Designing a nanobody against a HIT family protein

The target is a HIT family protein from the Parcubacteria group: MASNTKEPVHEKREECIFCAIAARSIPAEVVYEDENIIAFLDIHPHAPAHTVVIPKTHAATLLDLPEKDLQPLFTAVKKITRALLAAVAADGMTIGINHGKAAGQAIPHLHVHLMPRFRGDGGGSLHSVVRNVPQEPLEKLAARVRESLQSLS

The starting nanobody, numbered sequentially and not by an antibody scheme, is: QVQLQESGGGLVQAGGSLRLSCAASGQIFDIYAIGWFRQAPGKEREFVALILLINGKTYYADSVQGRFTISRDNAETTVYLQMNSLKPEDTAVYYCAAIYMGTTSPGSKSFYWGQGTQVTVSS

A model of the two together, with the target as the first chain:
Amino acid sequence: MASNTKEPVHEKREECIFCAIAARSIPAEVVYEDENIIAFLDIHPHAPAHTVVIPKTHAATLLDLPEKDLQPLFTAVKKITRALLAAVAADGMTIGINHGKAAGQAIPHLHVHLMPRFRGDGGGSLHSVVRNVPQEPLEKLAARVRESLQSLS
Amino acid sequence: QVQLQESGGGLVQAGGSLRLSCAASGQIFDIYAIGWFRQAPGKEREFVALILLINGKTYYADSVQGRFTISRDNAETTVYLQMNSLKPEDTAVYYCAAIYMGTTSPGSKSFYWGQGTQVTVSS
Repeated sequence: MASNTKEPVHEKREECIFCAIAARSIPAEVVYEDENIIAFLDIHPHAPAHTVVIPKTHAATLLDLPEKDLQPLFTAVKKITRALLAAVAADGMTIGINHGKAAGQAIPHLHVHLMPRFRGDGGGSLHSVVRNVPQEPLEKLAARVRESLQSLS
Repeated sequence: QVQLQESGGGLVQAGGSLRLSCAASGQIFDIYAIGWFRQAPGKEREFVALILLINGKTYYADSVQGRFTISRDNAETTVYLQMNSLKPEDTAVYYCAAIYMGTTSPGSKSFYWGQGTQVTVSS
């Protein structure tokens, strides 16, 4: 499929289903759209009104998203979260990003999951998603992280 | 990989009907949706109709709503496009596409295309 617009995209936009949804070339249950962001219902929902929020610009992961698009993304996430809580009378929200294949990212286009939560819904918290207890002391790991952050500057 | 075999195109008079078929084979277990797209001379490829394989929900472009029906057989991954009340502006090469949501390798495509079948509607 070819796009009518010549937007600056570093990836193969025609090969990405989320790019196709953002261009409105493929139908989706869109609930929000602005200049930079589009959001639509997940069709494999884990909760009522399970929503996916994506940048229109193709970025495979958070690390690939241009700095200028970070604020529009999370501004939209905040707005949509408020709307979802009201729309389905949810008791809370699980907000998450699977970053990379090892974390379960199946579509290489950055997407933020918004999953409305309800008392008694049987779901867990982020603490139950990963079970890989560290073998090293916390202070050693913290020092390595701080050193890594310093080398980025 | 999935292989797609389109059939059923041809020449028809305005107001007539055609039925296109798309038979999917190969890696078919993970197909999310099968759809039809078309490309008229000098135009970009455009969406026509889509059926989700998980629940059978269908979607149509506004230009074909009420005239075209997408369906699938119960036992196979063959998808049909029944095209009724055809107009000259429906003339195009029609492509079947298999759409995947959960690819497992980097760079894997979400869309896989057939070779296309020509539909020509004479006035």

All structures and outcomes here are computed predictions, and none is measured.

1. With Ile31Arg and Ser105Gly, is predicted binding stronger or weaker? Much stronger, and both substitutions are carried forward. Neither old residue has a lasting target contact, whereas Arg31 in CDR1 rests against target His44, and Gly105 in CDR3 grazes target Gly104 and Ala106. The binder shifts: its Thr103 gains a hydrogen bond to target Asp42, while its Tyr32 leaves target Ile17 and Ile43. Glycine may let CDR3 settle differently, but the two substitutions' effects cannot be separated.

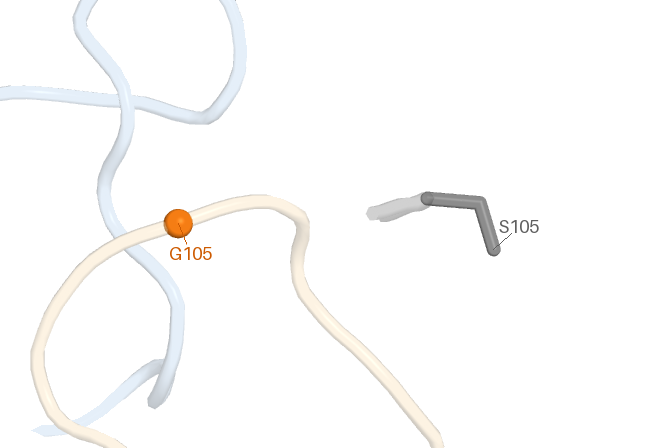
Ser105Gly with the old binder laid onto the new pose, the old residue gray and the new orange; target residues, blue in close-ups, are too distant to draw here. Throughout, dashed lines are the polar contacts of just the one model drawn; a bond that most other predictions lack is treated as absent in the text.

2. Is the Asp30Ser and Tyr59Leu variant predicted to bind better than the best design so far? No, far worse, so it is dropped. In CDR2, Tyr59 lies against target Pro27 and hydrogen-bonds to target Glu29. Leucine, lacking both ring and hydroxyl, only brushes the proline. Binder position 30 skims target His44 either way, so the visible loss is at 59, though either substitution could contribute.

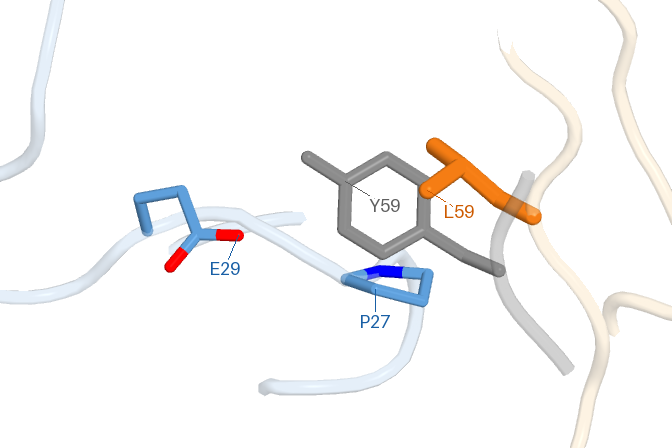
Tyr59Leu beside target Pro27 and Glu29.

3. How do Arg31Leu and Gly102Ile look for binding? Poor: predicted binding deteriorates sharply, and neither is kept. Binder Leu31 loses the contact with target His44, while Ile102 in CDR3 touches target Ala106 and Ile107 as lightly as glycine does. The pose moves and binder Thr103 loses its bond to target Asp42, perhaps because a branched side chain restricts the loop.

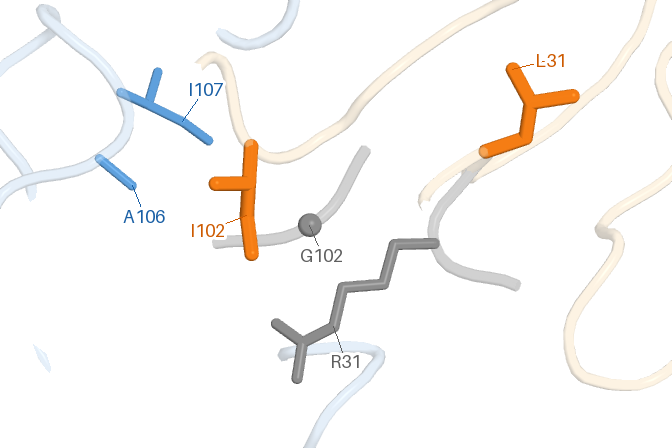
Gly102Ile and Arg31Leu with target Ala106 and Ile107, the old binder laid onto the new pose.

4. Are Tyr59Arg, Gly107Ala and Ser110Leu a predicted help, a hindrance or neither? A large hindrance, and all are discarded. Binder Arg59 stays against target Pro27 but makes no bond to Glu29, despite their opposite charges. In CDR3, Ala107 loses a faint contact with target Ala106, Leu110 meets target Pro108, and Phe111 comes off target Ile26. The added bulk may unsettle this stretch of the loop.

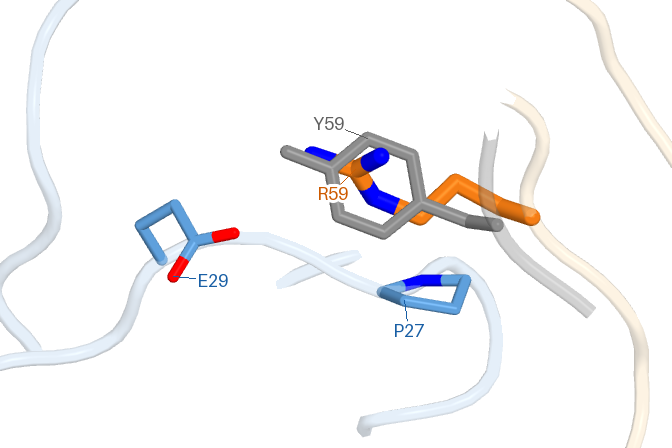
Tyr59Arg with target Pro27 and Glu29.

5. Do Leu50Arg and Ser108Asp make computed binding stronger or weaker? Weaker, so the step 1 design stands. Leu50 in CDR2 lightly touches target Ile26 and Pro27, while arginine hydrogen-bonds to that proline's backbone. Binder position 108 remains at the fringe of target Ala106, and binder Phe111 loses target Cys16. The new bond may not repay the cost of placing a charge beside nonpolar residues.

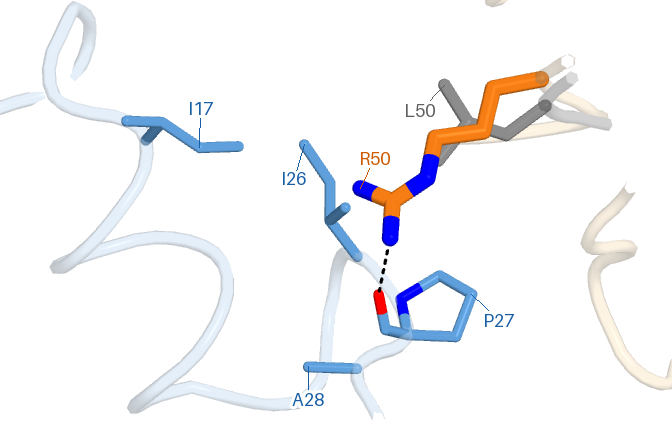
Leu50Arg among target Ile17, Ile26, Pro27 and Ala28.

6. Is a better binder expected from Phe29Asn and Gly105Tyr? No, a far worse one, and it is set aside. The contacts do not explain this: position 29 in CDR1 stays off the target, and binder Tyr105 grazes target Gly104 and Ala106 just as glycine does. Phenylalanine may support the shape of CDR1, or CDR3 may need glycine's flexibility.

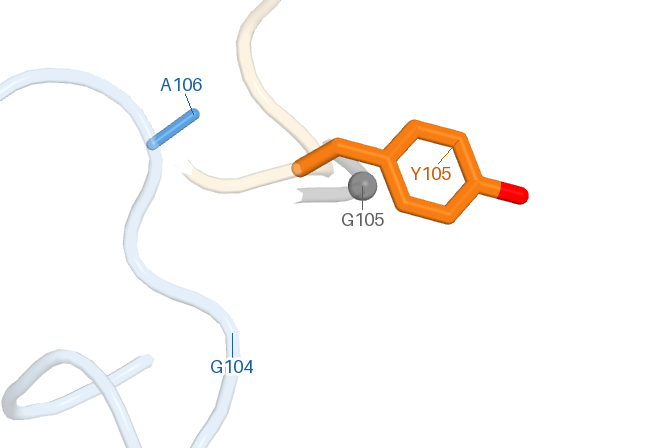
Gly105Tyr near target Gly104 and Ala106.

7. What is the outlook for Leu52Trp with Ser110Asn? Poor, with a steep fall in predicted binding, so neither stays. Trp52 in CDR2 leans on target Ile43 as leucine does. Binder Asn110 sits more firmly on target Ile17 than serine, and binder Lys57 gains a salt bridge to target Glu29. These contacts offer no clear cause, though both new side chains are larger and may be harder to accommodate.

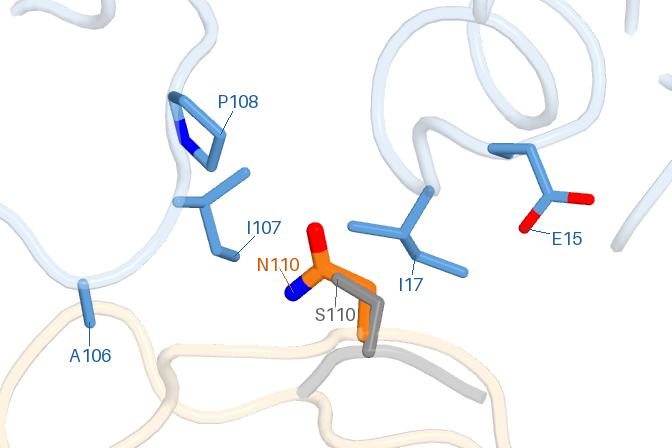
Ser110Asn with target Glu15, Ile17, Ala106, Ile107 and Pro108.

8. Do Arg31Ser and Gly105Asp help or hinder modelled binding? They hinder it greatly and are dropped. Binder Ser31 trades arginine's packing against target His44 for a backbone hydrogen bond. Binder Asp105 still brushes target Ala106 but no longer Gly104. As in step 6, losing the glycine accompanies a large decline, which suggests that this spot tolerates a side chain poorly.

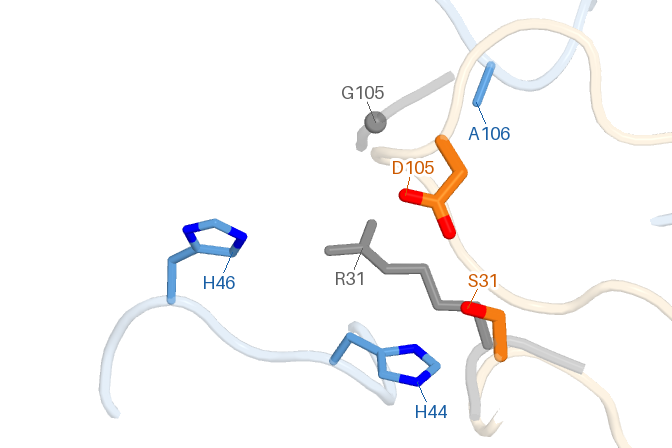
Arg31Ser and Gly105Asp with target His44, His46 and Ala106.

9. Is binding predicted to be stronger or weaker with Tyr59Trp, Ser108Gly and Phe111Leu? Weaker, and none is retained. The ring of binder Phe111 spans target Glu15, Cys16, Ile17 and Ile26, whereas leucine only just reaches target Glu14. Binder Trp59 covers target Pro27 through Glu29 without tyrosine's hydrogen bond, and binder Gly108 loses touch with the target. Giving up the phenylalanine's broad, largely nonpolar contact is a plausible cost.

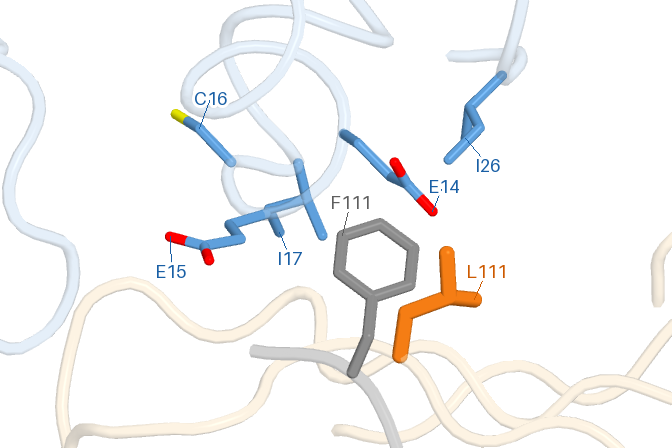
Phe111Leu with target Glu14, Glu15, Cys16, Ile17 and Ile26.

10. Does the prediction favor Tyr59Asn and Ser110Trp over the best design so far? No, the pair fares far worse and is discarded. Binder Trp110 hydrogen-bonds to the backbone of target Ala106 and lies along Ala106 through Pro108. Binder Asn59 keeps target Pro27 but loses the bond to Glu29. As in step 4, a bulky residue at 110 reaches this target loop without the design benefiting.

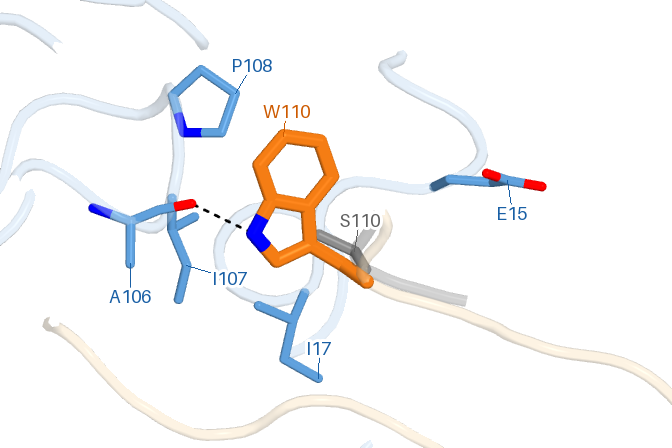
Ser110Trp with target Glu15, Ile17, Ala106, Ile107 and Pro108.

11. How does Asp30Ser look when paired with Ile54Thr? Unfavorable: predicted binding declines, and the pair is left behind. Thr54 in CDR2 keeps isoleucine's contact with target His44 and adds a hydrogen bond, while binder Ser30 gains a backbone hydrogen bond with the same histidine. Such bonds compete with water and may be worth less than the charge or nonpolar surface removed.

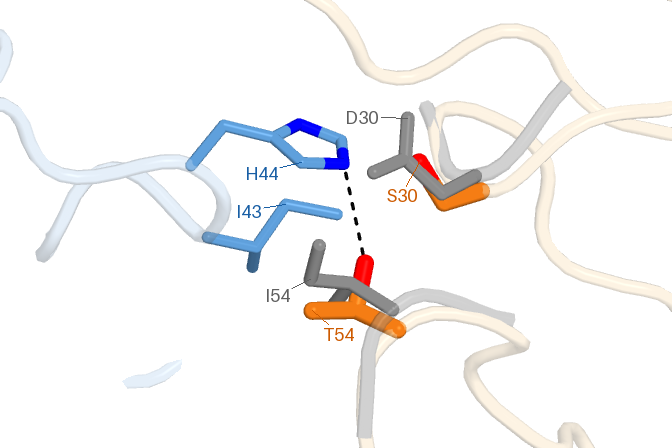
Ile54Thr and Asp30Ser beside target Ile43 and His44.

12. What is the computed verdict on Arg31Tyr and Tyr59Asp: help, hindrance or neither? Neither, really, so the step 1 design remains. Binder Tyr31 only skims target His44, and binder Asp59 keeps target Pro27 without bonding to Glu29. Gains elsewhere may compensate: binder Lys57, Tyr100 and Ser110 engage target Glu29, Ile107 and the Ile17 backbone, respectively. The Tyr59 hydrogen bond therefore seems dispensable in at least one setting.

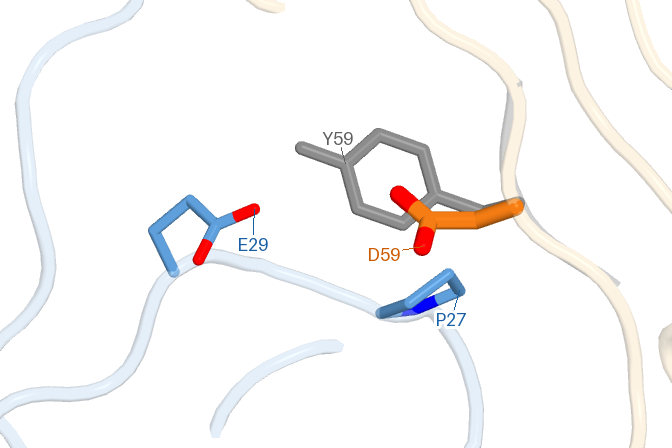
Tyr59Asp beside target Pro27 and Glu29.

13. Do Tyr32Phe, Ile99Leu and Met101Tyr give stronger or weaker predicted binding? Stronger, and all three are carried forward. In CDR3, Leu99 keeps target Ile17 and adds Ile26. Binder Tyr101 retains methionine's contact with target Ile43, adds Ile17 and hydrogen-bonds to the Pro27 backbone. Tyrosine suits such a site, offering a ring for the isoleucines and a hydroxyl for the backbone. Binder position 32 stays off the target, so fuller CDR3 packing is the likelier explanation, though no substitution is tested alone.

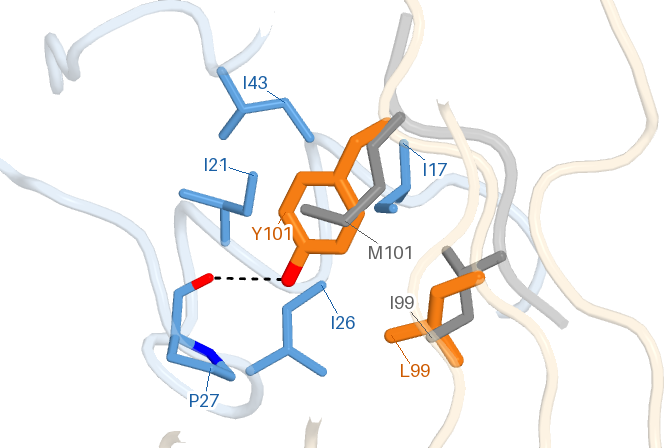
Met101Tyr and Ile99Leu among target Ile17, Ile21, Ile26, Pro27 and Ile43.

14. Are Thr103Ile and Gly105Asn predicted to improve on this new design? No, they do far worse and are dropped. Binder Thr103 sits against target Phe18, Asp42 and His113, hydrogen-bonding to the aspartate. Isoleucine has no hydroxyl and meets target Ala106 instead. Binder Asn105 loses glycine's light touch on target Gly104, and binder Ser110 loses its bonds to the target backbone at Glu15 and Ile17. Either substitution may disturb how CDR3 sits.

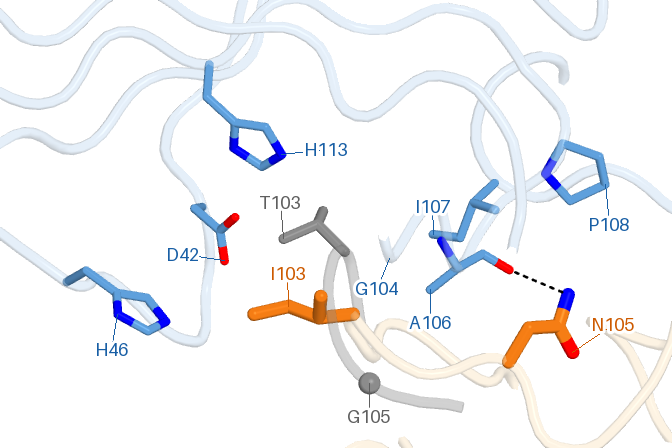
Thr103Ile and Gly105Asn with target residues including Asp42, Gly104, Ala106 and His113.

15. How do Ile54Val and Tyr100Arg look? Promising: predicted binding improves, and both are kept. Binder Val54, though smaller than isoleucine, contacts target Ile43 as well as His44. In CDR3, Arg100 rests on target Ile107, which tyrosine only brushes. Binder Tyr101 extends to target Ile21 and Ile26, and binder Asp30 takes over from Arg31 against target His44. The gain may reflect a closer overall fit, and neither substitution can be credited alone.

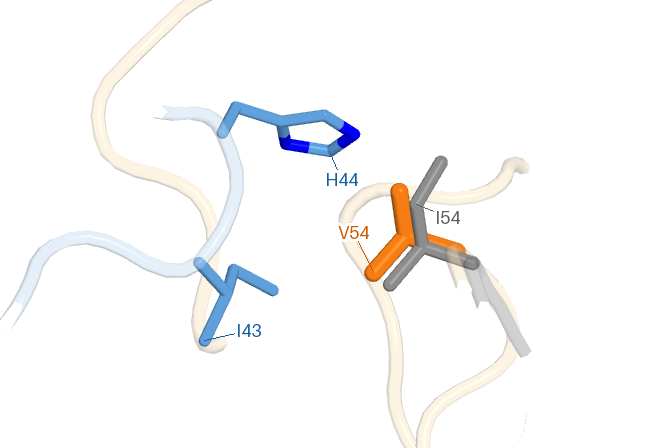
Ile54Val beside target Ile43 and His44.

The step 15 design is the best overall, with a confidently modelled interface and much better predicted binding than the start. It carries Ile31Arg, Tyr32Phe, Ile54Val, Ile99Leu, Tyr100Arg, Met101Tyr and Ser105Gly: QVQLQESGGGLVQAGGSLRLSCAASGQIFDRFAIGWFRQAPGKEREFVALILLVNGKTYYADSVQGRFTISRDNAETTVYLQMNSLKPEDTAVYYCAALRYGTTGPGSKSFYWGQGTQVTVSS

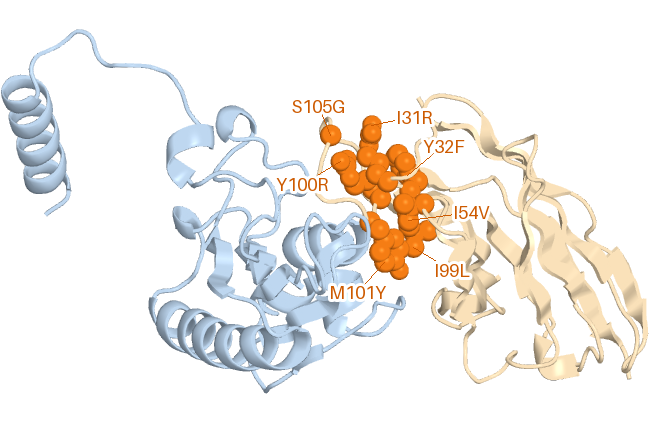
The final complex, with the target pale blue, the binder pale orange and side chains that differ from the start as orange spheres.

For this target, the predictions favor nonpolar and aromatic cover over its Ile17, Ile21, Ile26, Pro27 and Ile43. Binder Leu99, Tyr101 and Phe111 supply it from CDR3, supported by framework Phe37 and Phe47 and by Leu50, Val54 and Tyr59 in CDR2. Around that patch, they favor small hydroxyl-bearing binder residues: Thr103 for target Asp42, and Ser110 for the target backbone at Glu15 and Ile17. Binder Asp30 meets target His44, Arg100 meets target Ile107, and Tyr59 bonds to target Glu29, although one variant with aspartate at 59 does comparably.

Because substitutions always come in groups, the cautions are inferences. In the binder, the predictions favor keeping glycine at 102 and 105 and the ring at 111, and avoiding bulk at 110, a charge at 50 and a purely nonpolar residue at 103. An extra hydrogen bond or salt bridge is not enough by itself, since several variants gain one and are still predicted to bind less well.